Designing an antibody Fv against PqqD

The target is pyrroloquinoline quinone biosynthesis protein PqqD from unclassified Chloroflexota: MADNGTMKVRHCEGAVWRLIDGEVVVLSPVDISIHALTGCGGRVWELIMEEATVSEIIDAICDEYDVEPQRAQREITEFVNKLAAMKLVEMVPLVSGEVGR

The starting Fv: VH: QVHLQQSGAELMKPGASVKISCKATGYNYKRVIFEWVKQRPGHGLEWLGEIELDEGVPHYNEKFKGKATFTTDTSSNTAYMQLSSLTSEDSAVYYCSRSRKLGHYLYWGQGTSVTVSS VL: DIVMTQATPSIPVTPGESVSISCRSNKSLLYNPELWNLYWFLQRPGQSPRLLIFRAFFRASGVPDRFSGSGSGTAFTLRISRVEAADVGIYFCLQTLEYPLTFGAGTKLELK

Structure prediction before any mutation:
């Protein structure tokens, strides 16, 4: 499997999202379906809004949640891939010199 | 998980200097930043500034420049704040908080009380 | 400097009520098209500040879902549904858009 750790994740232009009662709710443009992001999924979505790489997302979740790093890596990668399959996010190459705060 | 342990309470005389420590333990990433915050009764919270652990580059609130000096010891994951020329206005509880790139202010130390007696 | 104003210094509550705490800035806190650099903290008596809400909307790890943030631009609100006795304390907002980082003066939530 390709190493997505150096690829940044950003939400797709057609993706619609809202905060409802403090939870992130997304609308997939593929099938016009509505999904609530539970657990740490809201934090992952916020990191995607900051255009974090997959590696940066995993690092943040491991820093902020009580989760084993290898499990976090597997589950976050699976979650981001699921969001990409639903056309909610896309992977893009990190542009040299482009650094988050 | 990350834990921030600050040094104990200090009773100081006017004109003295004091150095407060904040030691991070637990799972740490590189490029962490220590934030320093002052709290006086009735005055709320004031941000004193921040310092990056690894490179030791500080950024001060101009209001406290010259009063507070930040340093780090990367080998022990410890940040320090020195307060100089103490006056009664420096009597407060001082907190450290840890941030990082793409992180937020989730972790806070327990606070260090500094009392400057007249 | 960005000035953060919490106009209400104290709000008396009865457990079970819902309350809203306001915070205003003198400058827009927009960080990028959809994020606001506004944070909410609770400080219970004798304790360190605890992060509740980051980027105006997102609950921090371990924060109950009865806490929610809203707002945009220069006006932000923390809502607490079904207030509990453990929610008493002082609530602060913080902006991180520009140095120096600045807090609101706080809003104390206290039992009637």
């Amino acid at each position: 499997m390709a190493d997505n750790g150096t690829m940044k994740v950003r939400h797709c232009e057609g993706a619609v999202w809202r905060l409802i009662d403090g939870e992130v709710v997304v609308l997939s443009p593929v099938d016009i379906s509505i999904h609530a992001l539970t657990g740490c999924g809201g934090r992952v979505w916020e990191l995607i809004m900051e255009e974090a790489t997959v590696s940066e997302i995993i690092d943040a979740i491991c820093d902020e949640y009580d989760v084993e790093p290898q499990r976090a890596q597997r589950e976050i990668t699976e979650f981001v891939n699921k969001l990409a399959a639903m056309k909610l996010v896309e992977m893009v190459p990190l542009v040299s010199g482009e650094v988050g705060r | 998980q990350v834990h921030l342990q600050q040094s104990g309470a200090e009773l100081m005389k006017p004109g003295a200097s004091v150095k407060i420590s904040c030691k991070a333990t637990g799972y740490n990433y590189k490029r962490v930043i220590f934030e320093w915050v002052k709290q006086r009764p009735g005055h709320g919270l004031e941000w004193l500034g921040e310092i990056e652990l690894d490179e030791g580059v500080p950024h001060y609130n101009e209001k406290f420049k010259g009063k507070a000096t930040f340093t780090t010891d990367t080998s022990s994951n410890t940040a320090y704040m020195q307060l100089s020329s103490l006056t009664s206005e420096d009597s407060a509880v001082y907190y450290c908080s840890r941030s990082r790139k793409l992180g937020h202010y989730l972790y806070w130390g327990q606070g260090t009380s500094v009392t400057v007696s007249s | 400097d960005i000035v953060m104003t919490q106009a209400t210094p104290s709000i008396p509550v009865t457990p079970g009520e819902s309350v809203s705490i306001s915070c205003r800035s003198n400058k827009s806190l927009l960080y990028n098209p959809e994020l606001w650099n506004l944070y909410w903290f609770l400080q219970r008596p004798g304790q360190s500040p605890r992060l509740l809400i980051f980027r105006a909307f997102f609950r921090a790890s371990g924060v109950p879902d009865r806490f929610s943030g809203s707002g945009s631009g220069t006006a932000f609100t923390l809502r607490i549904s079904r207030v509990e006795a453990a929610d008493v304390g002082i609530y602060f907002c913080l902006q991180t858009l520009e140095y120096p980082l600045t807090f609101g003066a706080g809003t104390k939530l206290e039992l009637k």

Numbering runs sequentially along each chain. Antibody residues are marked heavy or light, and unmarked residues belong to the target. All structures and binding changes here are computed predictions, not laboratory measurements.

Much of the site is helical and acidic, with Glu46, Glu50, Glu56, Asp59, Asp63 and Glu64 accompanied by Arg43 and Met49. Strands contribute the hydrophobic Trp17, Leu19 and Val24. At the start, the heavy chain mainly faces the stretch from Glu50 to Tyr65, while the light chain covers the strands and the helix around Glu46. Each candidate is compared with the parent sequence, meaning the best design so far.

1. In which direction do light Y31V and light E34D push binding? Result: Nowhere; predicted binding stays about the same, and the parent sequence stands. In CDR-L1, light Glu34 hydrogen-bonds to Trp17 and rests against Trp17 and Met49, which the shorter aspartate only grazes. Light Tyr31 merely brushes Glu50 and Arg101, and valine makes no lasting contact. Neither original side chain seems essential.

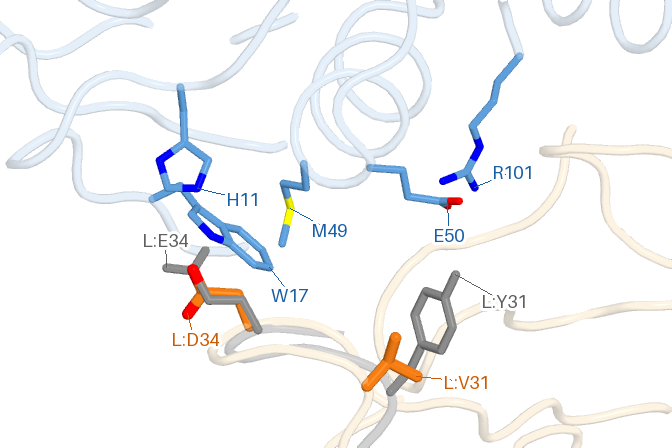
Light E34D and Y31V near Trp17, Met49 and Glu50, with old side chains gray, new ones orange and target residues blue. These views use one predicted model apiece and draw its polar contacts as dashes; the text counts only contacts that most of the models share.

2. Does the candidate with heavy Y29L and light S61R bind less or more avidly than the parent sequence? Result: Less avidly, by prediction, so it is dropped. Heavy Tyr29 in CDR-H1 hydrogen-bonds to the Asp59 backbone and lies against Asp59 and Asp63, while light Ser61 in CDR-L2 touches Tyr65. Leucine lacks the hydroxyl and arginine may crowd its site, but the candidate cannot be placed reliably, leaving the cause open.

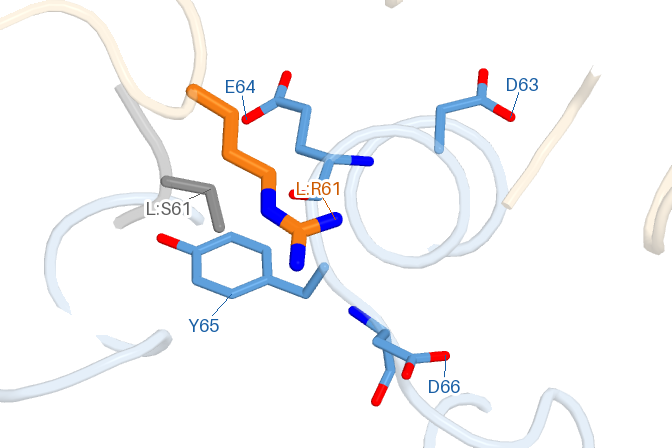
Light S61R beside Asp63, Glu64, Tyr65 and Asp66.

3. If heavy L106A and light S61T are made, is the binder stronger or weaker? Result: Predicted to be weaker, and neither is kept. Heavy Leu106 in CDR-H3 leans on Glu64, and alanine would offer less surface there. Threonine adds a branch where light Ser61 meets Tyr65. With no dependable structure, either replacement could be responsible.

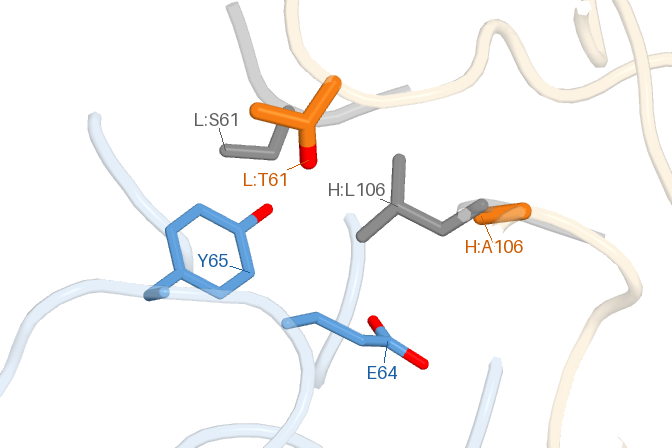
Light S61T and heavy L106A with Glu64 and Tyr65.

4. How does light E34G change affinity for the target? Result: It probably leaves predicted affinity unchanged, so the parent sequence stays. Glycine gives up the hydrogen bond and packing with Trp17 and only skims Met49. This again suggests that the light Glu34 side chain adds little here.

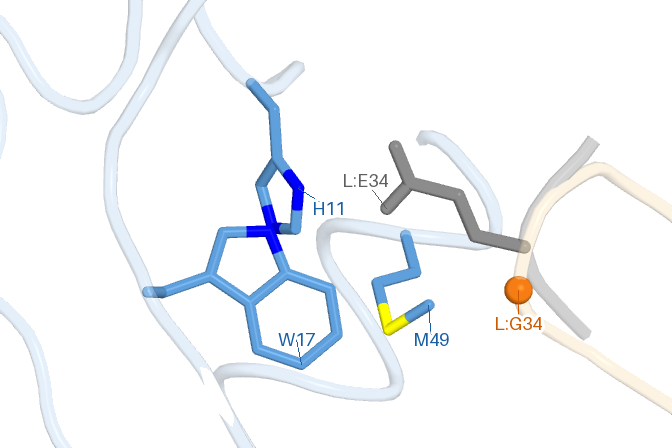
Light E34G near His11, Trp17 and Met49.

5. Compare the light F58L candidate with the parent sequence: which binds more tightly? Result: The parent sequence is predicted to, and it remains. Light Phe58 in CDR-L2 nestles against Trp17, Val24 and Glu46. Leucine is also hydrophobic, so the patch may need the breadth of an aromatic ring, although the candidate's own contacts are uncertain.

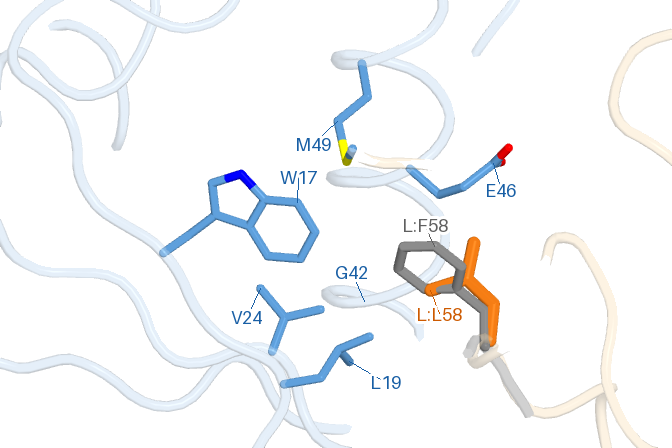
Light F58L laid onto the parent sequence's pose, among Trp17, Leu19, Val24 and Glu46.

6. In which direction does light F58P push binding? Result: Sharply downward in the prediction, and it is discarded. No trustworthy arrangement emerges. Proline removes the same ring and also restricts the backbone, so distortion of CDR-L2 could explain why it costs more than leucine.

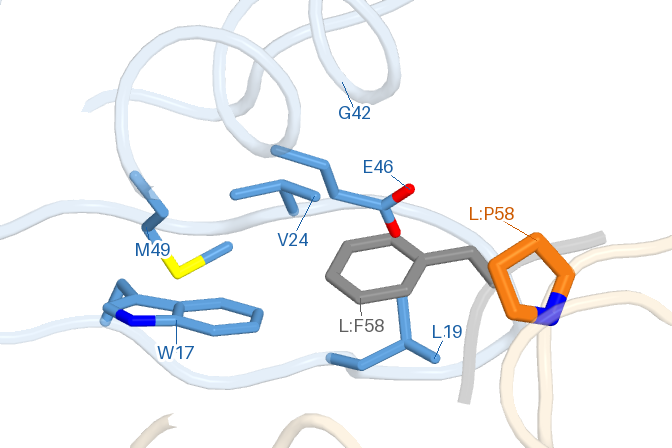
Light F58P with Trp17, Leu19, Val24 and Glu46.

7. Does the heavy I33P candidate bind less or more avidly than the parent sequence? Result: Far less avidly, as modelled, so isoleucine stays. Heavy Ile33 in CDR-H1 has no persistent target contact, and the candidate's placement is uncertain, so contacts do not explain the loss. Proline, which lacks a backbone amide hydrogen, may disrupt the structure supporting the loop.

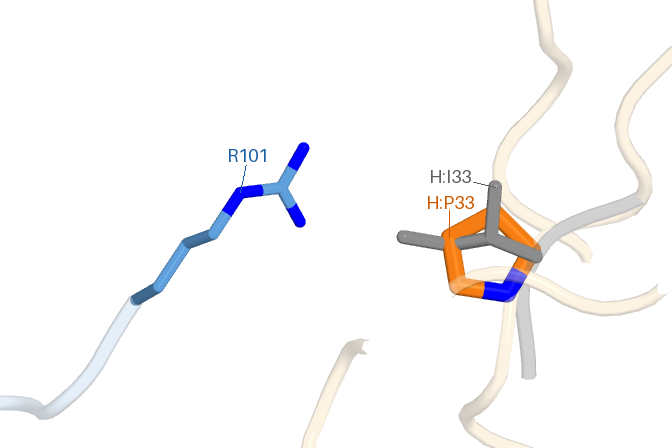
Heavy I33P laid onto the parent sequence's pose, with Arg101.

8. If heavy Y29S and heavy E52D are made, would you call the binder stronger or weaker? Result: Stronger, by prediction, and both enter the parent sequence. Heavy Ser29 hydrogen-bonds to Asp59 itself, where tyrosine reached its backbone, and heavy Tyr27 now settles against Asp59. Heavy Gln1 moves its hydrogen bond from Tyr65 to Asp63, while CDR-L2 loses contacts with Trp17 and Gly22. A small hydroxyl donor plausibly suits the Asp59 carboxylate. Heavy position 52, in CDR-H2, has no stable target contact before or after, but an indirect contribution cannot be excluded.

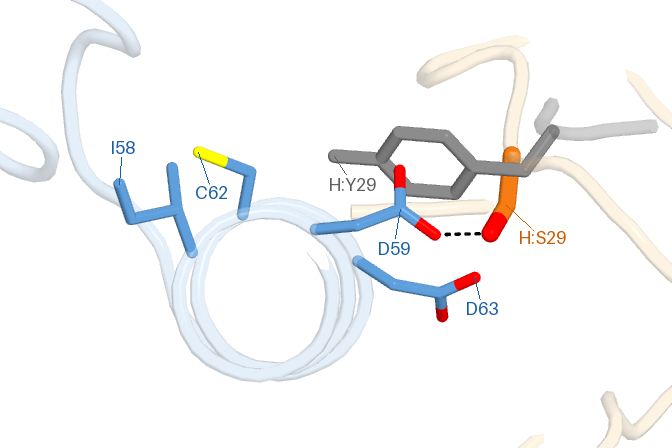
Heavy Y29S beside Asp59, Cys62 and Asp63.

9. How does heavy L106Y change affinity? Result: It probably raises computed affinity, and it is carried forward. Tyrosine lies against Glu64 just as leucine does, and heavy Gln1 loses its backbone hydrogen bond with Asp63. The contacts offer no clear explanation, though the larger ring may fill the space better.

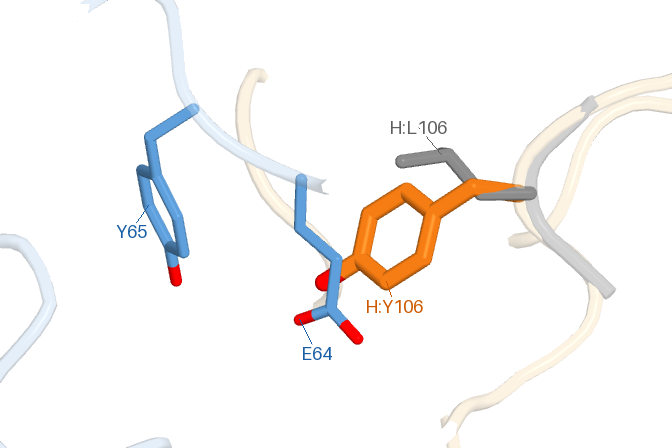
Heavy L106Y near Glu64 and Tyr65.

10. Compare the candidate carrying heavy R31L and light Y31N with the parent sequence: which binds more tightly? Result: Neither; they look equivalent in the prediction, and the parent sequence is retained. Heavy Arg31's hydrogen bond to the Gly100 backbone disappears, as does the one light Tyr31 now makes to Glu50. Meanwhile heavy Arg100 trades a salt bridge with Asp59 for bridges with Asp63 and Glu64, which may offset those losses.

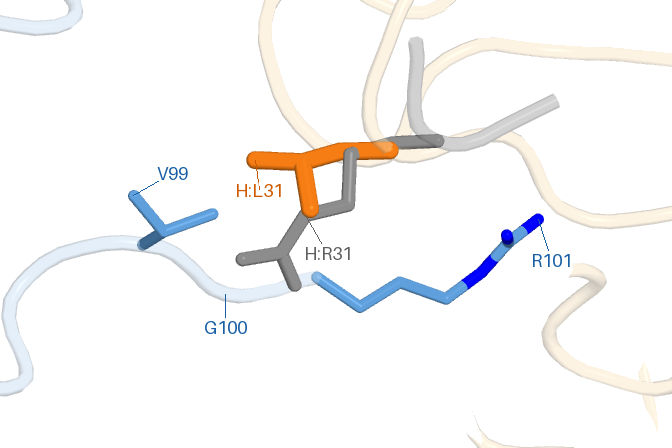
Heavy R31L with Val99, Gly100 and Arg101.

11. In which direction does light F54H push binding? Result: Upward, as modelled, and it joins the parent sequence. Light Phe54, a framework residue, rests against Arg43 and Glu46. Histidine keeps a ring against Arg43 and hydrogen-bonds to both, probably a better match for this charged pair. CDR-H3 also adjusts: the heavy Gly103 backbone bonds to Arg43 and Glu50, while heavy Leu102 and heavy His104 release their hydrogen bonds. Heavy Arg31 gains a salt bridge with Glu56.

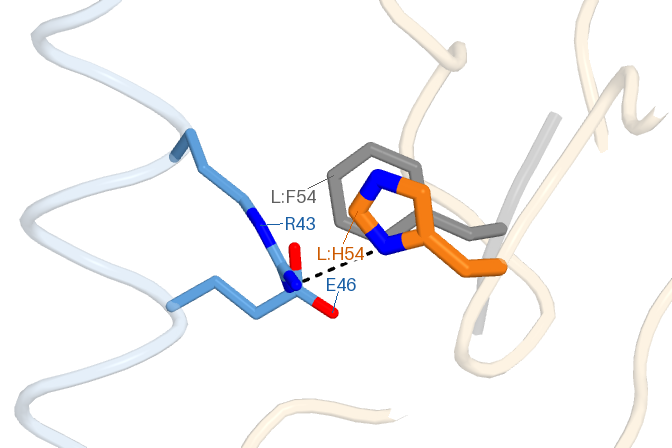
Light F54H beside Arg43 and Glu46.

12. Does the candidate with heavy L102V and heavy H104K bind less or more avidly than the parent sequence? Result: More avidly, by prediction, and both are kept. In CDR-H3, valine retains leucine's contacts with Ala52 and Glu56 but leaves Glu50, which light Tyr31 now touches. Light Glu34 gains a hydrogen bond to His11. Heavy Lys104, like the histidine, scarcely reaches Arg43, but its charge may suit the acidic surface at a distance. The two contributions cannot be separated.

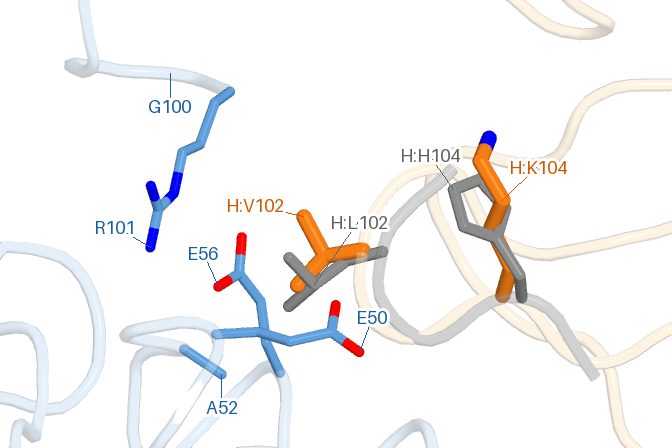
Heavy L102V and H104K with Glu50, Ala52, Glu56 and Arg101.

13. If heavy Y107H is made, is the binder stronger or weaker? Result: Neither; predicted binding is comparable, so tyrosine remains. At this CDR-H3 position, histidine keeps the hydrogen bond to the Asp63 backbone and adds one to its side chain. The heavy chain's first residues gain backbone bonds too, but heavy Ser29 lets go of Asp59 and Asp63. Gains and losses may cancel.

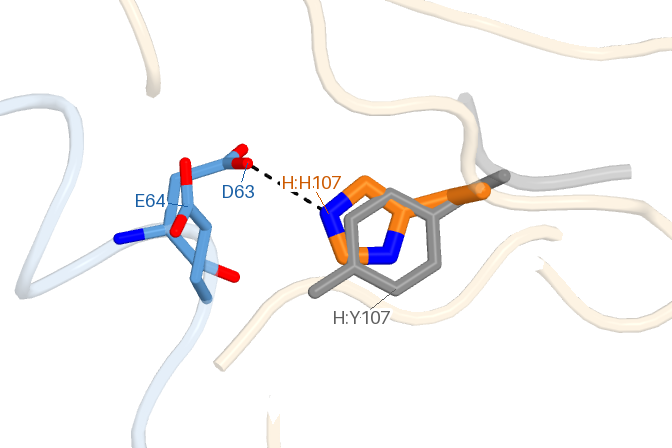
Heavy Y107H near Asp63 and Glu64.

14. How do heavy K104A and light E34I change affinity? Result: They probably lower modelled affinity, and both are dropped. Isoleucine still lies against Trp17 and Met49 but loses light Glu34's hydrogen bonds to His11 and Trp17. Heavy Ala104 grazes Arg43 as lysine does, without the positive charge. Either change could account for the decline.

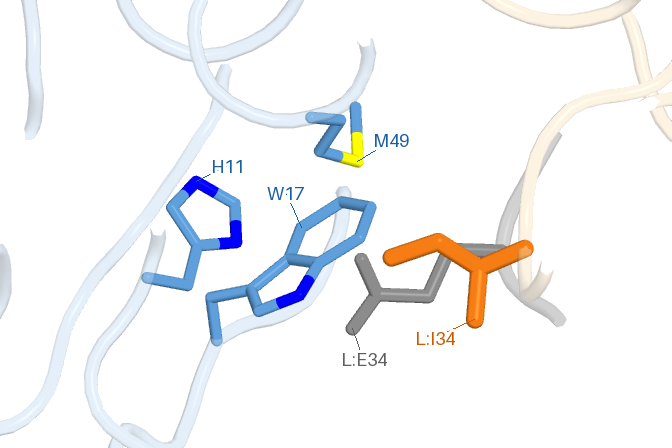
Light E34I with His11, Trp17 and Met49.

15. Compare the candidate carrying heavy R100H and heavy Y105Q with the parent sequence: which binds more tightly? Result: The parent sequence is expected to, and it stands. In CDR-H3, heavy Arg100 forms salt bridges with Asp63 and Glu64, which histidine exchanges for a hydrogen bond to Asp59. Heavy Gln105 touches Glu64 as the tyrosine does. The lost bridges are a likely cause, though CDR-H1 also sheds contacts.

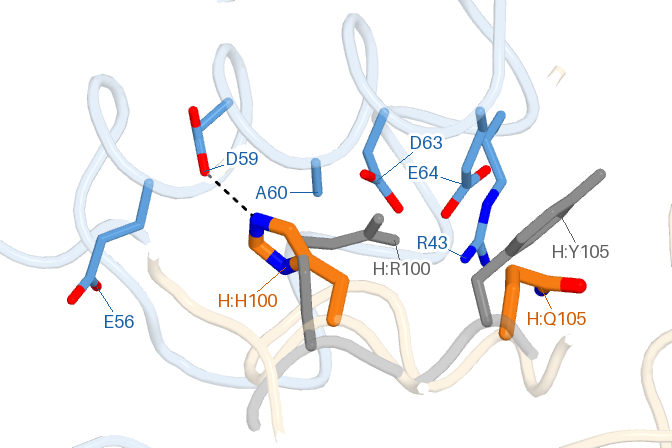
Heavy R100H and Y105Q among Arg43, Asp59, Asp63 and Glu64.

16. In which direction does light E34D alone push binding? Result: Nowhere; computed binding stays about level, and glutamate is retained. Aspartate keeps the packing with Trp17 and Met49 but loses the hydrogen bonds to His11 and Trp17. Those bonds thus appear dispensable, suggesting that candidate 14 suffers from losing heavy Lys104 or from some other property of isoleucine.

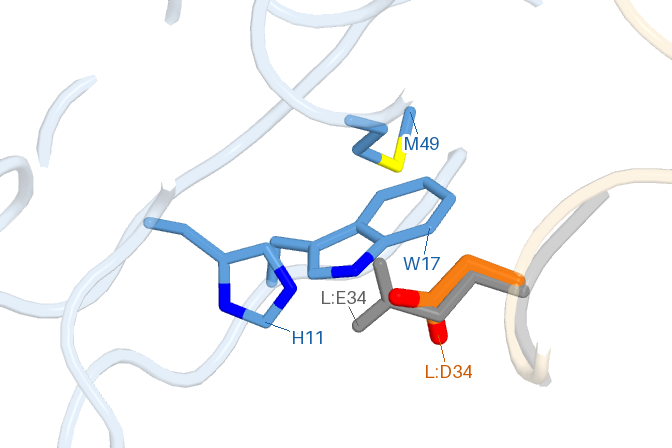
Light E34D beside His11, Trp17 and Met49.

17. Does the candidate with only heavy R100H bind less or more avidly than the parent sequence? Result: Less avidly, by prediction, so arginine stays. Histidine again bonds to Asp59 and forfeits the bridges with Asp63 and Glu64, while heavy Lys30 and heavy Arg31 lose hydrogen bonds. This replacement suffices for a decline, and arginine's pairing with the acids appears to outweigh its closeness to the like-charged Arg43.

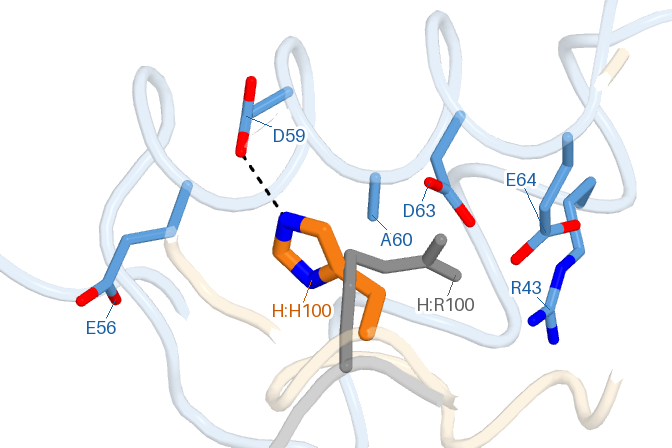
Heavy R100H with Arg43, Asp59, Asp63 and Glu64.

The best design overall is candidate 12: VH: QVHLQQSGAELMKPGASVKISCKATGYNSKRVIFEWVKQRPGHGLEWLGEIDLDEGVPHYNEKFKGKATFTTDTSSNTAYMQLSSLTSEDSAVYYCSRSRKVGKYYYWGQGTSVTVSS VL: DIVMTQATPSIPVTPGESVSISCRSNKSLLYNPELWNLYWFLQRPGQSPRLLIHRAFFRASGVPDRFSGSGSGTAFTLRISRVEAADVGIYFCLQTLEYPLTFGAGTKLELK

It carries heavy Y29S, E52D, L102V, H104K and L106Y together with light F54H, and it is predicted to bind far better than the starting Fv, through a confidently modelled interface.

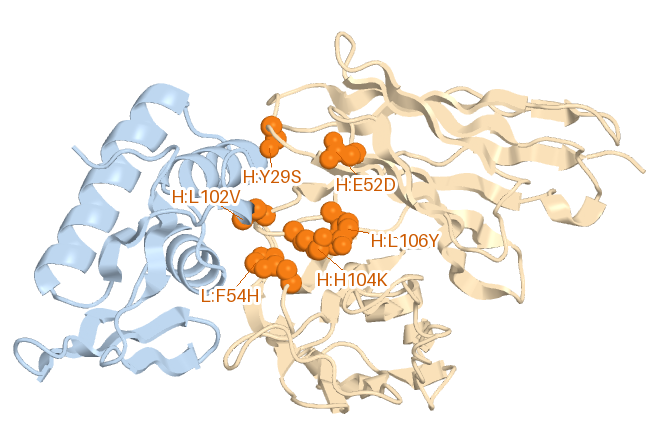
The final complex, with the target pale blue, the binder pale orange and side chains that differ from the start as orange spheres.

Against this target, the predictions favor positive side chains facing the acidic helix. Heavy Arg100 at Asp63 and Glu64 has the clearest support, and heavy Arg98 and heavy Arg31 add bridges to Asp63 and Glu56. The predictions also favor an aromatic ring at light 58, against Trp17, Leu19 and Met49, and a hydrogen-bonding ring at light 54, beside Arg43 and Glu46. Tyrosine is preferred to leucine at heavy 106, for reasons the contacts leave unclear. A small hydroxyl at heavy 29, a compact hydrophobic residue at heavy 102 and lysine at heavy 104 are supported only as parts of paired replacements.

Light 31 and light 34 tolerate several smaller residues, and extra hydrogen bonds do not by themselves ensure a predicted gain. The changes to avoid are proline at heavy 33 or light 58, loss of the light 58 ring, and histidine in place of heavy Arg100. Larger residues at light 61 deserve caution, although they fare worse only in combination with other replacements and are untested alone.